# Antibody Fv variants against the lipoyl-binding domain of Coxiella burnetii glycine cleavage system H protein

Target: TFTVGITDHAQEQLGDLVFVELPETNIHVDAGDEVAVVESVKTAADVYSPLSGKVIEINNALENEPATVNRDPYGDGWLYRIT

Starting Fv, with heavy (H:) and light (L:) chains each numbered sequentially: VH: EVQLVESGGGLVQPGGSLRLSCAASGFRFGLREMNWVRQAPGKGLEWVGEIRIRIGIVTTHYAESVKGRFTISRDDSKNSLYLQMNSLKTEDTAVYYCARDGGLVITAGGVTPRDFPWGQGTTVTVSS VL: DIVMTQTPLSLSVTPGQPASISCKSSQSLVDDDGITYLNWVLQKPGQSPQRLIYEASNRSSGVPDRFSGSGSGTDFTLKISRVEAEDVGVYYCMQTLSLPTFGQGTKLEIK

Predicted starting complex, target first:
Amino acid sequence: TFTVGITDHAQEQLGDLVFVELPETNIHVDAGDEVAVVESVKTAADVYSPLSGKVIEINNALENEPATVNRDPYGDGWLYRIT
Amino acid sequence: EVQLVESGGGLVQPGGSLRLSCAASGFRFGLREMNWVRQAPGKGLEWVGEIRIRIGIVTTHYAESVKGRFTISRDDSKNSLYLQMNSLKTEDTAVYYCARDGGLVITAGGVTPRDFPWGQGTTVTVSS
Amino acid sequence: DIVMTQTPLSLSVTPGQPASISCKSSQSLVDDDGITYLNWVLQKPGQSPQRLIYEASNRSSGVPDRFSGSGSGTDFTLKISRVEAEDVGVYYCMQTLSLPTFGQGTKLEIK
């Protein structure tokens, strides 16, 4: 199981996020597919999956607190999990 | 690698209607910031309209030359964008392209500007 | 609508020589965020358009460094430092500050 998020560098370039759109669970994605969208007041970015696999879990907390990605990108700011 | 393929062009009489399609592949999250652009024979590029989704809100905007006659819609289940063209005029004759809006892309390699792919175009001819 | 005016409309260049295309907008393209919403687009013969430059001066992915954009406010320039045969086509400036509009296009040919 792998946990996927964005880097500290990436969250700094975007600024504070106001919206995150995550993939559906139980879908298969290929490496290089667009799997999520993150949006700040200044820009939007598509997140490409670094790995192929099945999405088994998403971080539902980001619906209400998208800036968690900015605050803790390597911890609580995770996006989805894949096998 | 985003790919866009337009279809649905053809010959139609003035006053007629035609529906163009743009099928997208290589991305999963729908057609959230998409444009239609056209090019009349021997002429330059002309923006036709856009559809945008921000924070769940869908908006559309149109060039004055087509407002009220053209409608942009999308079907996320088919990953497709549509241009419904009504009350066609001879000046609507053009190659019609769909194009994805800009923004950023986050990959394992870092953050880069989004490529702004255009489809190959589909030809609409409005003639008696 | 914001009017975009390109000069020249046609340009014939000897291979290896520089080329310069001007674009003027009817109003400033700089927004409150400090970003200049000016793009350069190339349409090669028989192909769909492709973006070369965004935000007036940034090259899109895969665009050779011989292409450079400059300018601010209402006056913009696209330069090709050494024109190659593959650079032939029609170049458009395009603003996206408001509802997008294009310049008339500049056809680049090899002499």
């Amino acid at each position: 199981t792998f946990t996927v998020g964005i880097t500290d560098h990436a969250q700094e370039q975007l600024g504070d996020l106001v919206f995150v759109e995550l993939p559906e669970t139980n879908i298969h994605v290929d490496a290089g597919d667009e799997v999520a969208v993150v949006e700040s007041v200044k820009t939007a970015a598509d997140v490409y999956s670094p790995l192929s696999g099945k999405v088994i879990e998403i971080n539902n907390a980001l619906e209400n607190e998208p800036a968690t990605v900015n605050r803790d990108p390597y911890g609580d700011g995770w996006l989805y999990r894949i096998t | 690698e985003v790919q866009l393929v337009e279809s649905g062009g053809g010959l139609v009489q003035p006053g007629g209607s035609l529906r163009l399609s743009c099928a997208a592949s290589g991305f999963r999250f729908g057609l959230r910031e998409m444009n239609w652009v056209r090019q009349a024979p021997g002429k330059g590029l002309e923006w036709v309209g856009e559809i945008r989704i921000r924070i769940g809100i869908v908006t559309t905007h149109y060039a004055e030359s087509v407002k009220g006659r053209f409608t942009i819609s999308r079907d996320d289940s088919k990953n497709s964008l549509y241009l419904q063209m009504n009350s066609l005029k001879t000046e609507d004759t053009a190659v019609y392209y769909c194009a994805r809006d800009g923004g950023l892309v986050i990959t394992a390699g870092g953050v880069t500007p989004r490529d702004f792919p255009w489809g190959q175009g589909t030809t609409v001819t409005v003639s008696s | 609508d914001i009017v975009m005016t390109q000069t020249p409309l046609s340009l014939s260049v000897t291979p290896g020589q520089p080329a310069s295309i001007s674009c003027k907008s009817s109003q400033s393209l700089v927004d409150d965020d400090g970003i200049t919403y000016l793009n350069w687009v190339l349409q090669k013969p028989g192909q769909s358009p492709q973006r070369l430059i965004y935000e007036a001066s940034n090259r899109s992915s895969g665009v050779p460094d011989r292409f450079s954009g400059s300018g601010s406010g209402t006056d913009f320039t696209l330069k090709i430092s050494r024109v190659e045969a593959e650079d032939v086509g029609v170049y458009y400036c395009m603003q996206t500050l408001s509802l997008p509009t294009f310049g008339q296009g500049t056809k680049l040919e090899i002499k």

All structures and binding effects are computed rather than measured, and may be mistaken.

## Variant 1

H:Phe27Asn + H:Arg32Leu, compared with the starting design, is predicted to leave affinity about the same. H:Asn27 only grazes target Glu34, where the phenyl ring rested. H:Leu32 loses the arginine's salt bridge to target Glu21 and its contact with Val37, while H:Arg54 gains contact with target Thr43. The lost interactions appear dispensable in this setting. The starting design remains the reference, the best design so far.

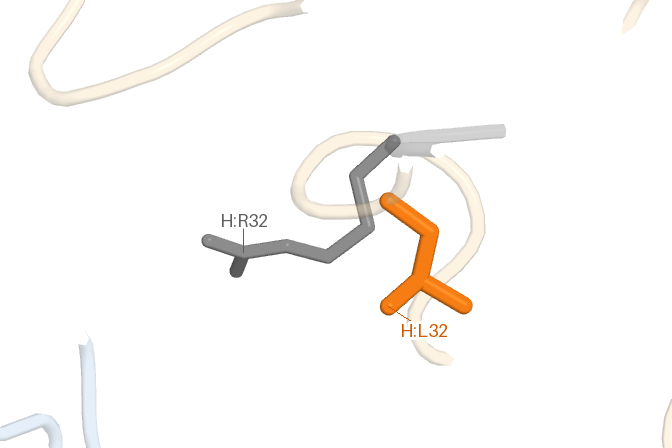
H:Arg32Leu, with the old binder laid onto the new pose, shows the old side chain in gray and the new in orange, while target residues, blue in other close-ups, are too distant to be drawn. Only one of the repeated predictions is pictured each time, with dashes for its possible hydrogen bonds; the description keeps to bonds found in a majority of the models.

## Variant 2

The H:Leu104His + H:Val111Ser + H:Arg114Ser variant is a weaker predicted binder than the reference. In the reference, H:Leu104 lies against target Thr43 and Ala45, H:Val111 meets target Ala10 and Gln13, and H:Arg114 forms salt bridges with target Glu34 and Asp46. The variant cannot be placed reliably, so the loss of nonpolar surface and positive charge from CDR-H3 is only a plausible cause.

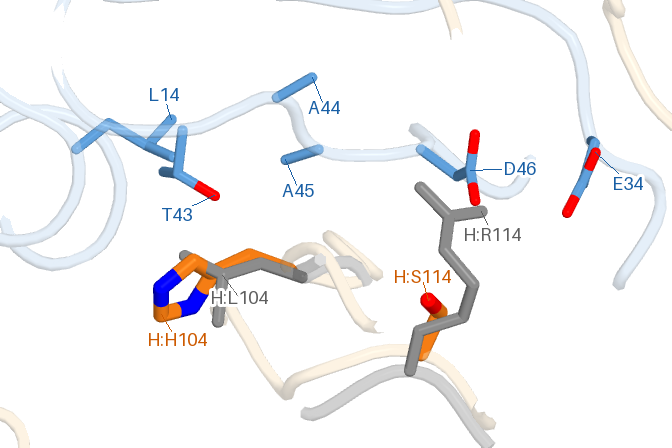
H:Leu104His and H:Arg114Ser are shown with target Glu34, Thr43, Ala45 and Asp46.

## Variant 3

Relative to the reference, H:Phe29Tyr + H:Val105Gln + H:Arg114Lys strengthens the modelled association. H:Tyr29 gives up the phenylalanine's contacts with target Glu21 to Pro23, Ala36 and Val37, lying instead against Glu34 and Val35 with a hydrogen bond to the Val35 backbone. H:Gln105 keeps the valine's contact with target Tyr48 and adds a hydrogen bond to it. H:Lys114 retains the salt bridge to target Asp46 but not the one to Glu34.

Elsewhere, H:Arg54 gains a hydrogen bond to the target Thr43 backbone, and H:Arg100 loses its bridge to target Asp46. The new hydrogen bonds may help, but no single edit can be credited. This variant becomes the reference.

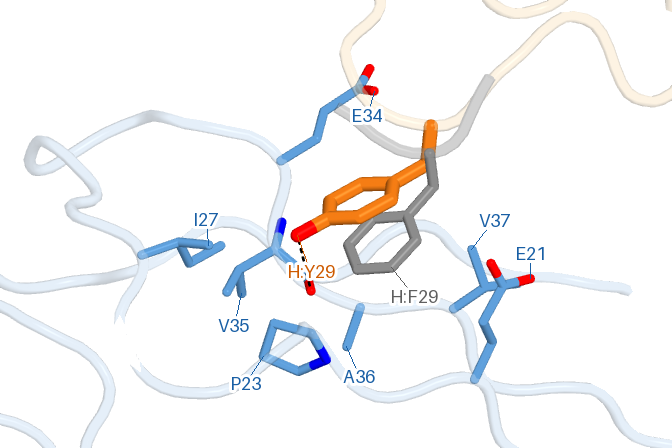
H:Phe29Tyr is shown with target Glu21, Pro23 and Glu34 to Val37.

## Variant 4

The complex with the H:Ile55Ser + H:Gln105Val variant is predicted to be less tight than the reference complex. H:Ser55 keeps contact with target Phe19 and adds a hydrogen bond to Glu39, but lacks the isoleucine's reach to Val18. H:Val105 still touches target Tyr48, without the glutamine's hydrogen bond. Poorer cover of the hydrophobic Val18 and Phe19 patch on the target may contribute, although the two edits are not separated.

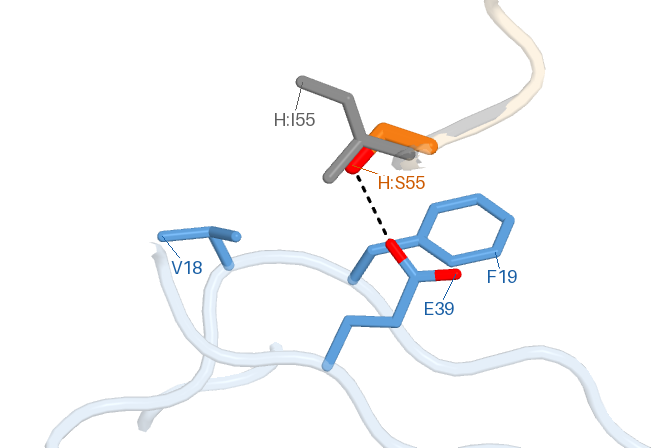
H:Ile55Ser is shown with target Val18, Phe19 and Glu39.

## Variant 5

H:Arg32Tyr + H:Gly56Asp + H:Arg100Ser, compared with the reference, is predicted to reduce affinity sharply. Before the edits, H:Arg32 pairs with target Glu21 and Glu39, while H:Gly56 and H:Arg100 only brush target Phe19 and Glu34, respectively. No dependable structure emerges for the variant complex. Removing two positive charges and adding a negative one probably suits this acidic surface poorly.

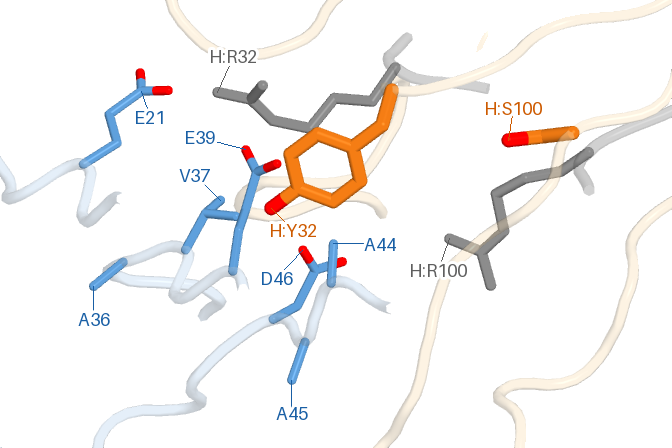
H:Arg32Tyr and H:Arg100Ser are laid onto the earlier design's pose beside target Glu21, Val37, Glu39 and Asp46.

## Variant 6

The H:Arg54Lys + H:Gly56Ala variant is expected to be a far weaker binder than the reference. H:Arg54 forms a salt bridge with target Glu39 and hydrogen bonds to the backbone of Ser40 and Thr43, whereas H:Gly56 hardly reaches the target. The variant's placement is uncertain. Lysine keeps the charge but may be unable to reproduce the spread of hydrogen bonds from arginine's flat guanidinium group. The alanine could also contribute.

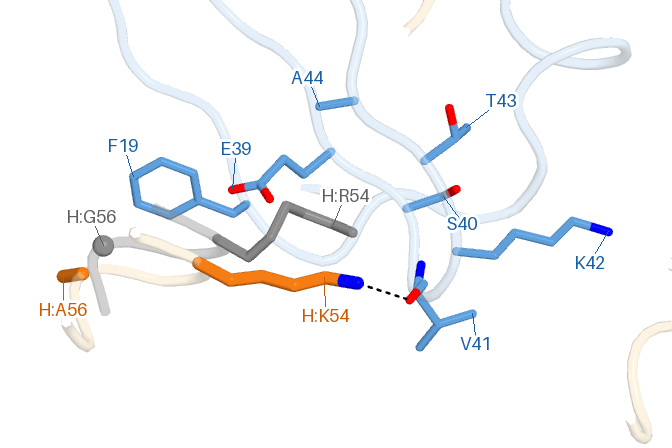
H:Arg54Lys and H:Gly56Ala are shown with target Phe19 and Glu39 to Ala44.

## Variant 7

Relative to the reference, H:Gly56Lys + H:Pro113His strengthens the predicted association. H:Lys56 lies against target Phe19, which the glycine scarcely reached, and neither proline nor histidine at H:113 makes a lasting target contact. The lysine may help by covering the ring and adding positive charge near an acidic surface, but an indirect effect of H:His113 on the shape of CDR-H3 is also possible. This variant becomes the reference.

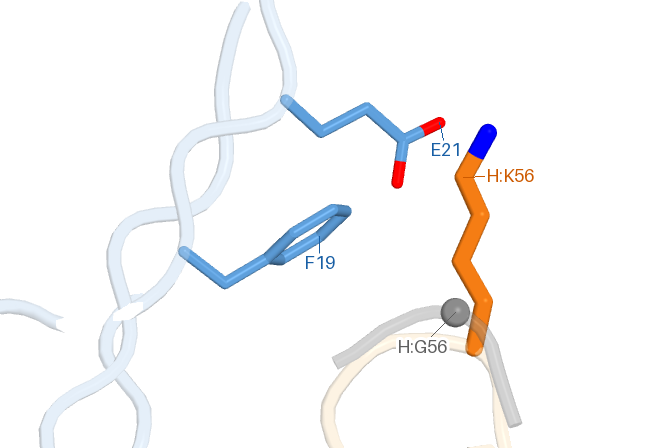
H:Gly56Lys is shown with target Phe19 and Glu21.

## Variant 8

The complex with the H:Gly26His + H:Arg54Lys + H:Ile106Val variant is computed to be much less tight than the reference complex. H:His26 gains a hydrogen bond to target Asp33, but H:Lys54 loses the salt bridge to target Glu39 and the hydrogen bonds to the backbone of Ser40, Val41 and Thr43. The shorter H:Val106 keeps its backbone pairing and its contacts with target Ile6 and Val47, yet no longer reaches Ala10 or Ala45. The losses at H:54 and H:106 are both plausible causes.

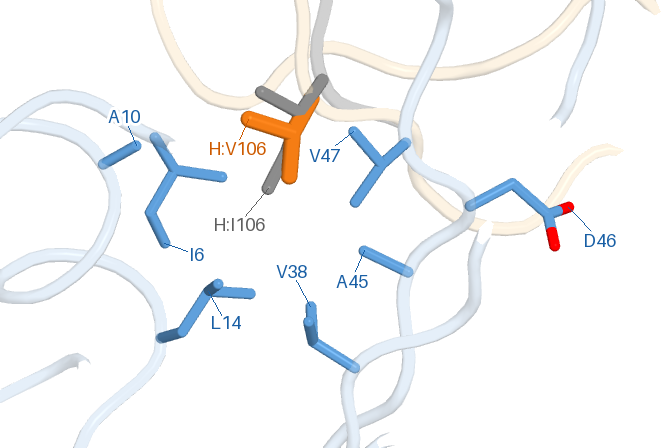
H:Ile106Val is shown with target Ile6, Ala10, Ala45 and Val47.

## Variant 9

H:Arg28Tyr + L:Asp33Arg, compared with the reference, is predicted to reduce affinity. H:Tyr28 still touches target Glu34 but loses the backbone hydrogen bond to it. L:Asp33 rests against target Lys42, whereas L:Arg33 makes only glancing contact, possibly because like charges repel. Hydrogen bonds from H:Arg54 to target Thr43 and from H:Leu104 to target Ala44 also disappear, although H:Arg100 regains its bridge to target Asp46.

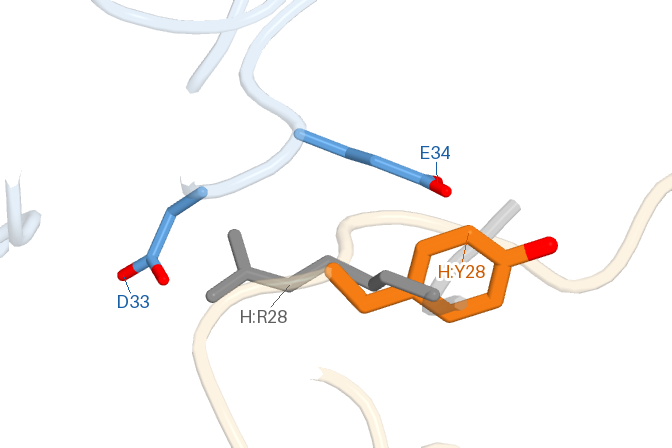
H:Arg28Tyr is shown with target Asp33 and Glu34.

## Variant 10

The H:Gly26Ala + H:Thr107Leu variant is a far weaker predicted binder than the reference. H:Ala26 loses the glycine's marginal contact with target Glu34, and H:Leu107 lies against target Tyr48 as the threonine did. These local changes do not explain so large a drop.

Further away, H:Gly109 gains hydrogen bonding to target Thr7, while the H:Arg28 backbone bond to target Glu34, the H:Leu104 bond to target Ala44 and the H:Ile55 contact with target Val18 are lost. The edits may therefore alter how the loops sit.

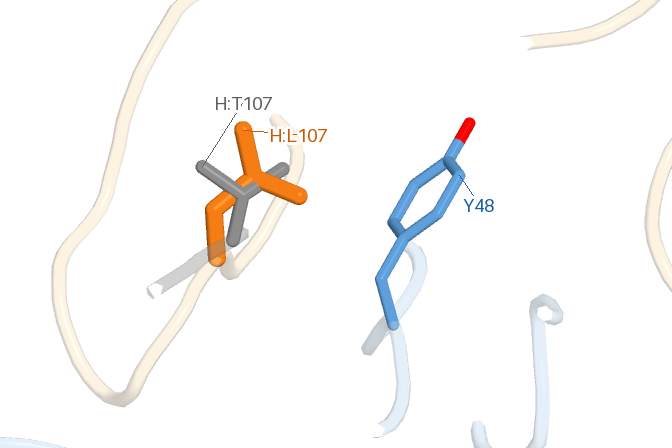
H:Thr107Leu is shown with target Tyr48.

## Variant 11

Relative to the reference, H:Tyr29Phe + H:Gln105Val strengthens the modelled association. Both edits restore starting residues. H:Phe29 keeps the tyrosine's contacts with target Glu34, Val35 and Val37 and adds Glu21 and Ala36, suggesting that the ring fits more fully without a hydroxyl. H:Val105 touches target Tyr48 like the glutamine, which makes no hydrogen bond there in this reference.

H:Arg100 takes over the target Asp46 salt bridge from H:Lys114, and H:Ala108 reaches target Pro50. The result suggests that H:Tyr29 and H:Gln105 were not needed for the gain in variant 3, although the background differs. This variant becomes the reference.

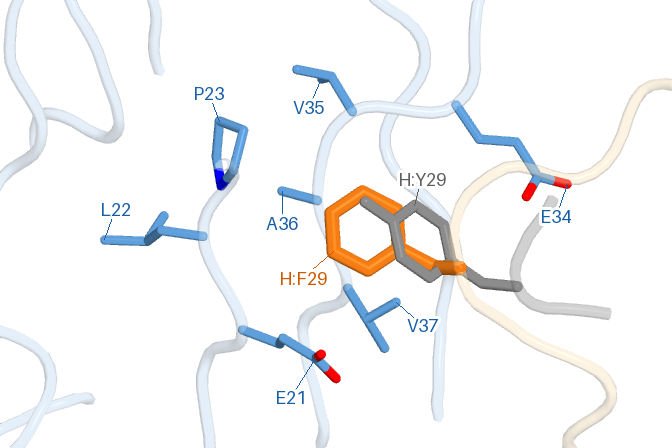
H:Tyr29Phe is shown with target Glu21 to Pro23 and Glu34 to Val37.

## Variant 12

The complex with the H:Arg32Lys + H:Arg54Tyr variant is predicted to be much less tight than the reference complex. H:Lys32 pairs with target Glu34 and Asp46 instead of Glu21 and Glu39. H:Tyr54 leans on target Glu39 and hydrogen-bonds to the Val41 backbone, replacing the arginine's salt bridge and its bond to Ser40. H:Phe29 also loses target Glu21 and Val35. Leaving target Glu39 without either arginine partner is a likely cost.

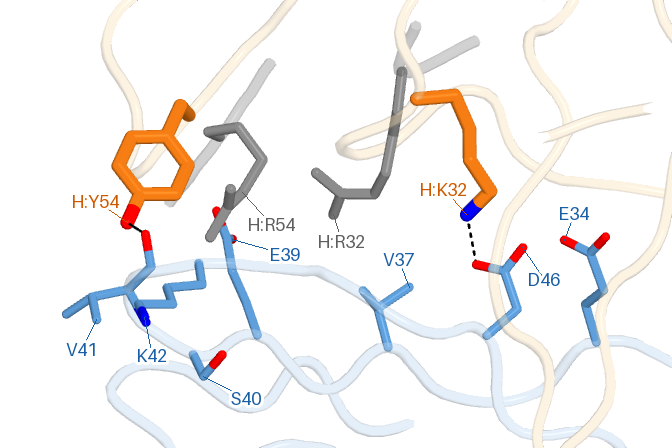
H:Arg32Lys and H:Arg54Tyr are shown with target Glu34, Glu39, Val41 and Asp46.

## Variant 13

H:Arg54Lys + H:Lys114Met, compared with the reference, is predicted to reduce affinity greatly. In the reference, H:Arg54 engages target Glu39, Ser40, Thr43 and Ala44, and H:Lys114 hydrogen-bonds to target Tyr48. The new contacts cannot be assigned with confidence. Methionine removes a charge and a hydrogen-bond donor, but the recurrence of H:Arg54Lys from variants 6 and 8 suggests that charge alone is insufficient at H:54.

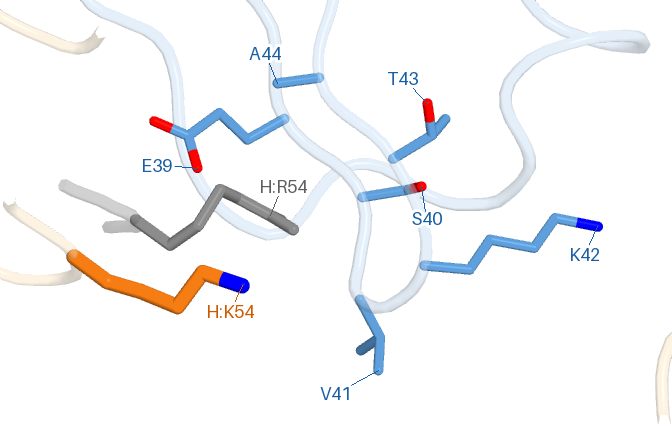
H:Arg54Lys is laid onto the earlier design's pose beside target Glu39 to Ala44.

## Variant 14

The H:Ile55His + H:Arg100Asn + H:Ile106Tyr variant is expected to be a far weaker binder than the reference. Beforehand, H:Ile55 covers target Val18 and Phe19, H:Arg100 bridges target Glu34 and Asp46, and H:Ile106 sits among target Ile6, Ala10, Ala45 and Val47. The variant has no reliable binding geometry. Tyrosine may be too large for that aliphatic pocket, and the other edits sacrifice hydrophobic character and charge.

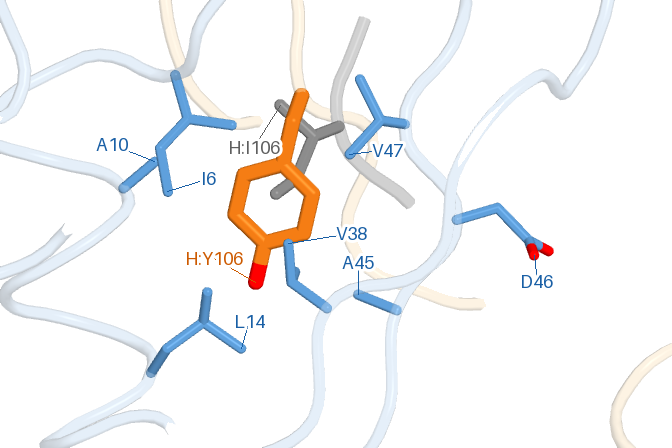
H:Ile106Tyr is shown with target Ile6, Ala10, Leu14, Ala45 and Val47.

## Variant 15

Relative to the reference, H:Arg32Tyr + H:Val111Ser greatly weakens the predicted association. The edits replace an arginine paired with target Glu21 and Glu39 and a valine resting on target Ala10 and Gln13, and the resulting pose is undetermined. Since leucine at H:32 is tolerated in variant 1, lost charge may not be the whole explanation. The bulk of tyrosine or the loss of nonpolar contact at H:111 could also matter.

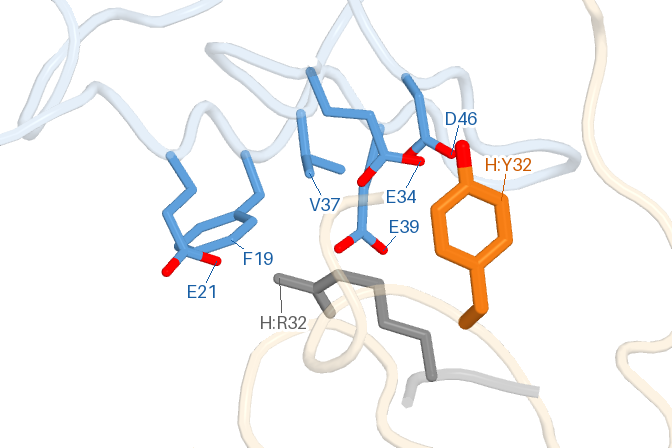
H:Arg32Tyr is laid onto the earlier design's pose beside target Glu21, Val37 and Glu39.

## Variant 16

The complex with the H:Ile55Val + H:Lys56Tyr variant is computed to be much less tight than the reference complex. H:Val55 only skims target Phe19 and Glu21, losing the isoleucine's close fit against Val18, Phe19 and Glu39 and its backbone hydrogen bond. H:Tyr56 does not hold the lysine's contact with target Phe19. The binder shifts, and H:Arg28 and H:Phe29 lose contacts while H:Leu31 gains some. The original CDR-H2 pair therefore seems to help set the binding orientation.

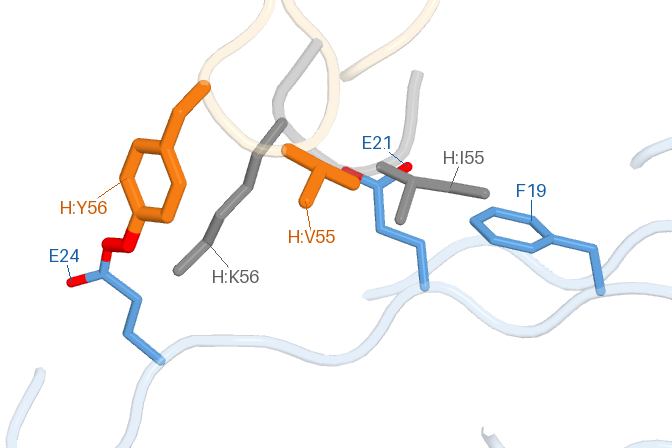
H:Ile55Val and H:Lys56Tyr are shown with target Phe19, Glu21 and Glu24, with the old binder laid onto the new pose.

## Variant 17

H:Arg54Asn + H:Ile55Tyr + H:Val105His, compared with the reference, is predicted to reduce affinity sharply. In the reference, H:Arg54 pairs with target Glu39, H:Ile55 covers target Val18 and Phe19, and H:Val105 meets target Tyr48. The variant cannot be positioned with confidence. Asparagine is short and uncharged, and tyrosine may crowd the neighboring patch, but the three effects cannot be separated.

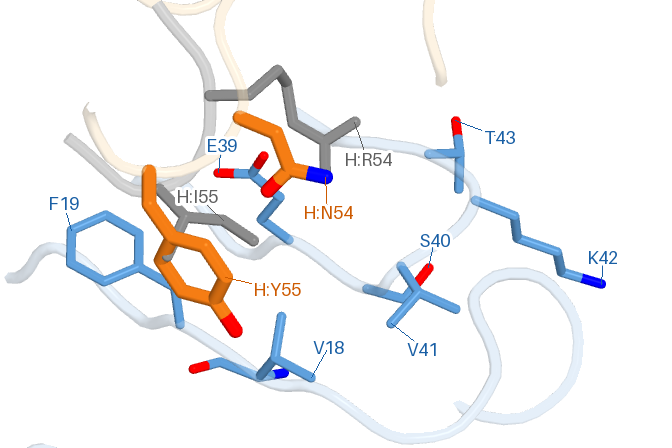
H:Arg54Asn and H:Ile55Tyr are shown with target Val18, Phe19 and Glu39 to Thr43.

## Final design and target preferences

Variant 11 ranks best overall and is predicted to bind far more strongly than the starting design, with moderate confidence in its modelled interface. Its net edits are H:Gly56Lys + H:Pro113His + H:Arg114Lys.

Final Fv: VH: EVQLVESGGGLVQPGGSLRLSCAASGFRFGLREMNWVRQAPGKGLEWVGEIRIRIKIVTTHYAESVKGRFTISRDDSKNSLYLQMNSLKTEDTAVYYCARDGGLVITAGGVTHKDFPWGQGTTVTVSS VL: DIVMTQTPLSLSVTPGQPASISCKSSQSLVDDDGITYLNWVLQKPGQSPQRLIYEASNRSSGVPDRFSGSGSGTDFTLKISRVEAEDVGVYYCMQTLSLPTFGQGTKLEIK

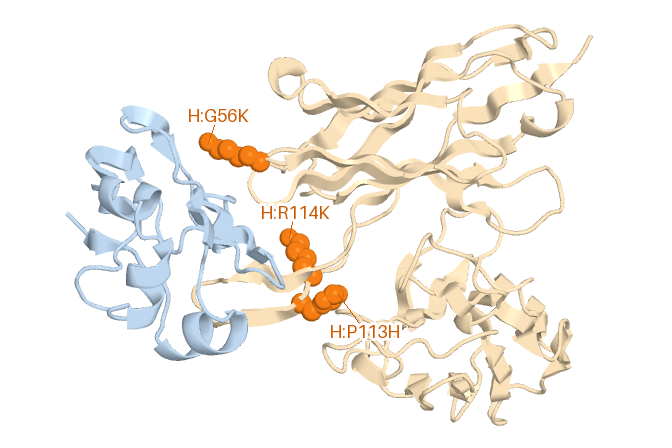
The final complex shows the target in pale blue and the binder in pale orange, with side chains that differ from the start as orange spheres.

The predictions favor a heavy-chain interface that combines positive charge with closely fitted hydrophobic side chains. In CDR-H2, they favor arginine at H:54 for target Glu39 and the adjoining loop, isoleucine at H:55 for target Val18 and Phe19, and lysine at H:56 beside that ring. In CDR-H1, H:Phe29 covers the target strand from Val35 to Val37, flanked by salt bridges from H:Arg28 and H:Arg32, although the latter is not always required.

In CDR-H3, the backbones of H:Leu104 and H:Ile106 pair with the target strand at Asp46 and Tyr48. The isoleucine fills the aliphatic pocket, H:Val111 rests on the target helix, and H:Arg100 meets target Glu34 and Asp46. H:Val105, H:Thr107 and H:Lys114 all contact target Tyr48.

The predictions disfavor replacing H:Arg54, even with lysine, changing the size or polarity of H:Ile55 or H:Ile106, and stripping positive charge from CDR-H3. Tyrosine at H:32, leucine at H:107 and serine at H:111 also occur only in weaker predicted binders. Because every variant combines edits, these preferences for individual positions remain inferences.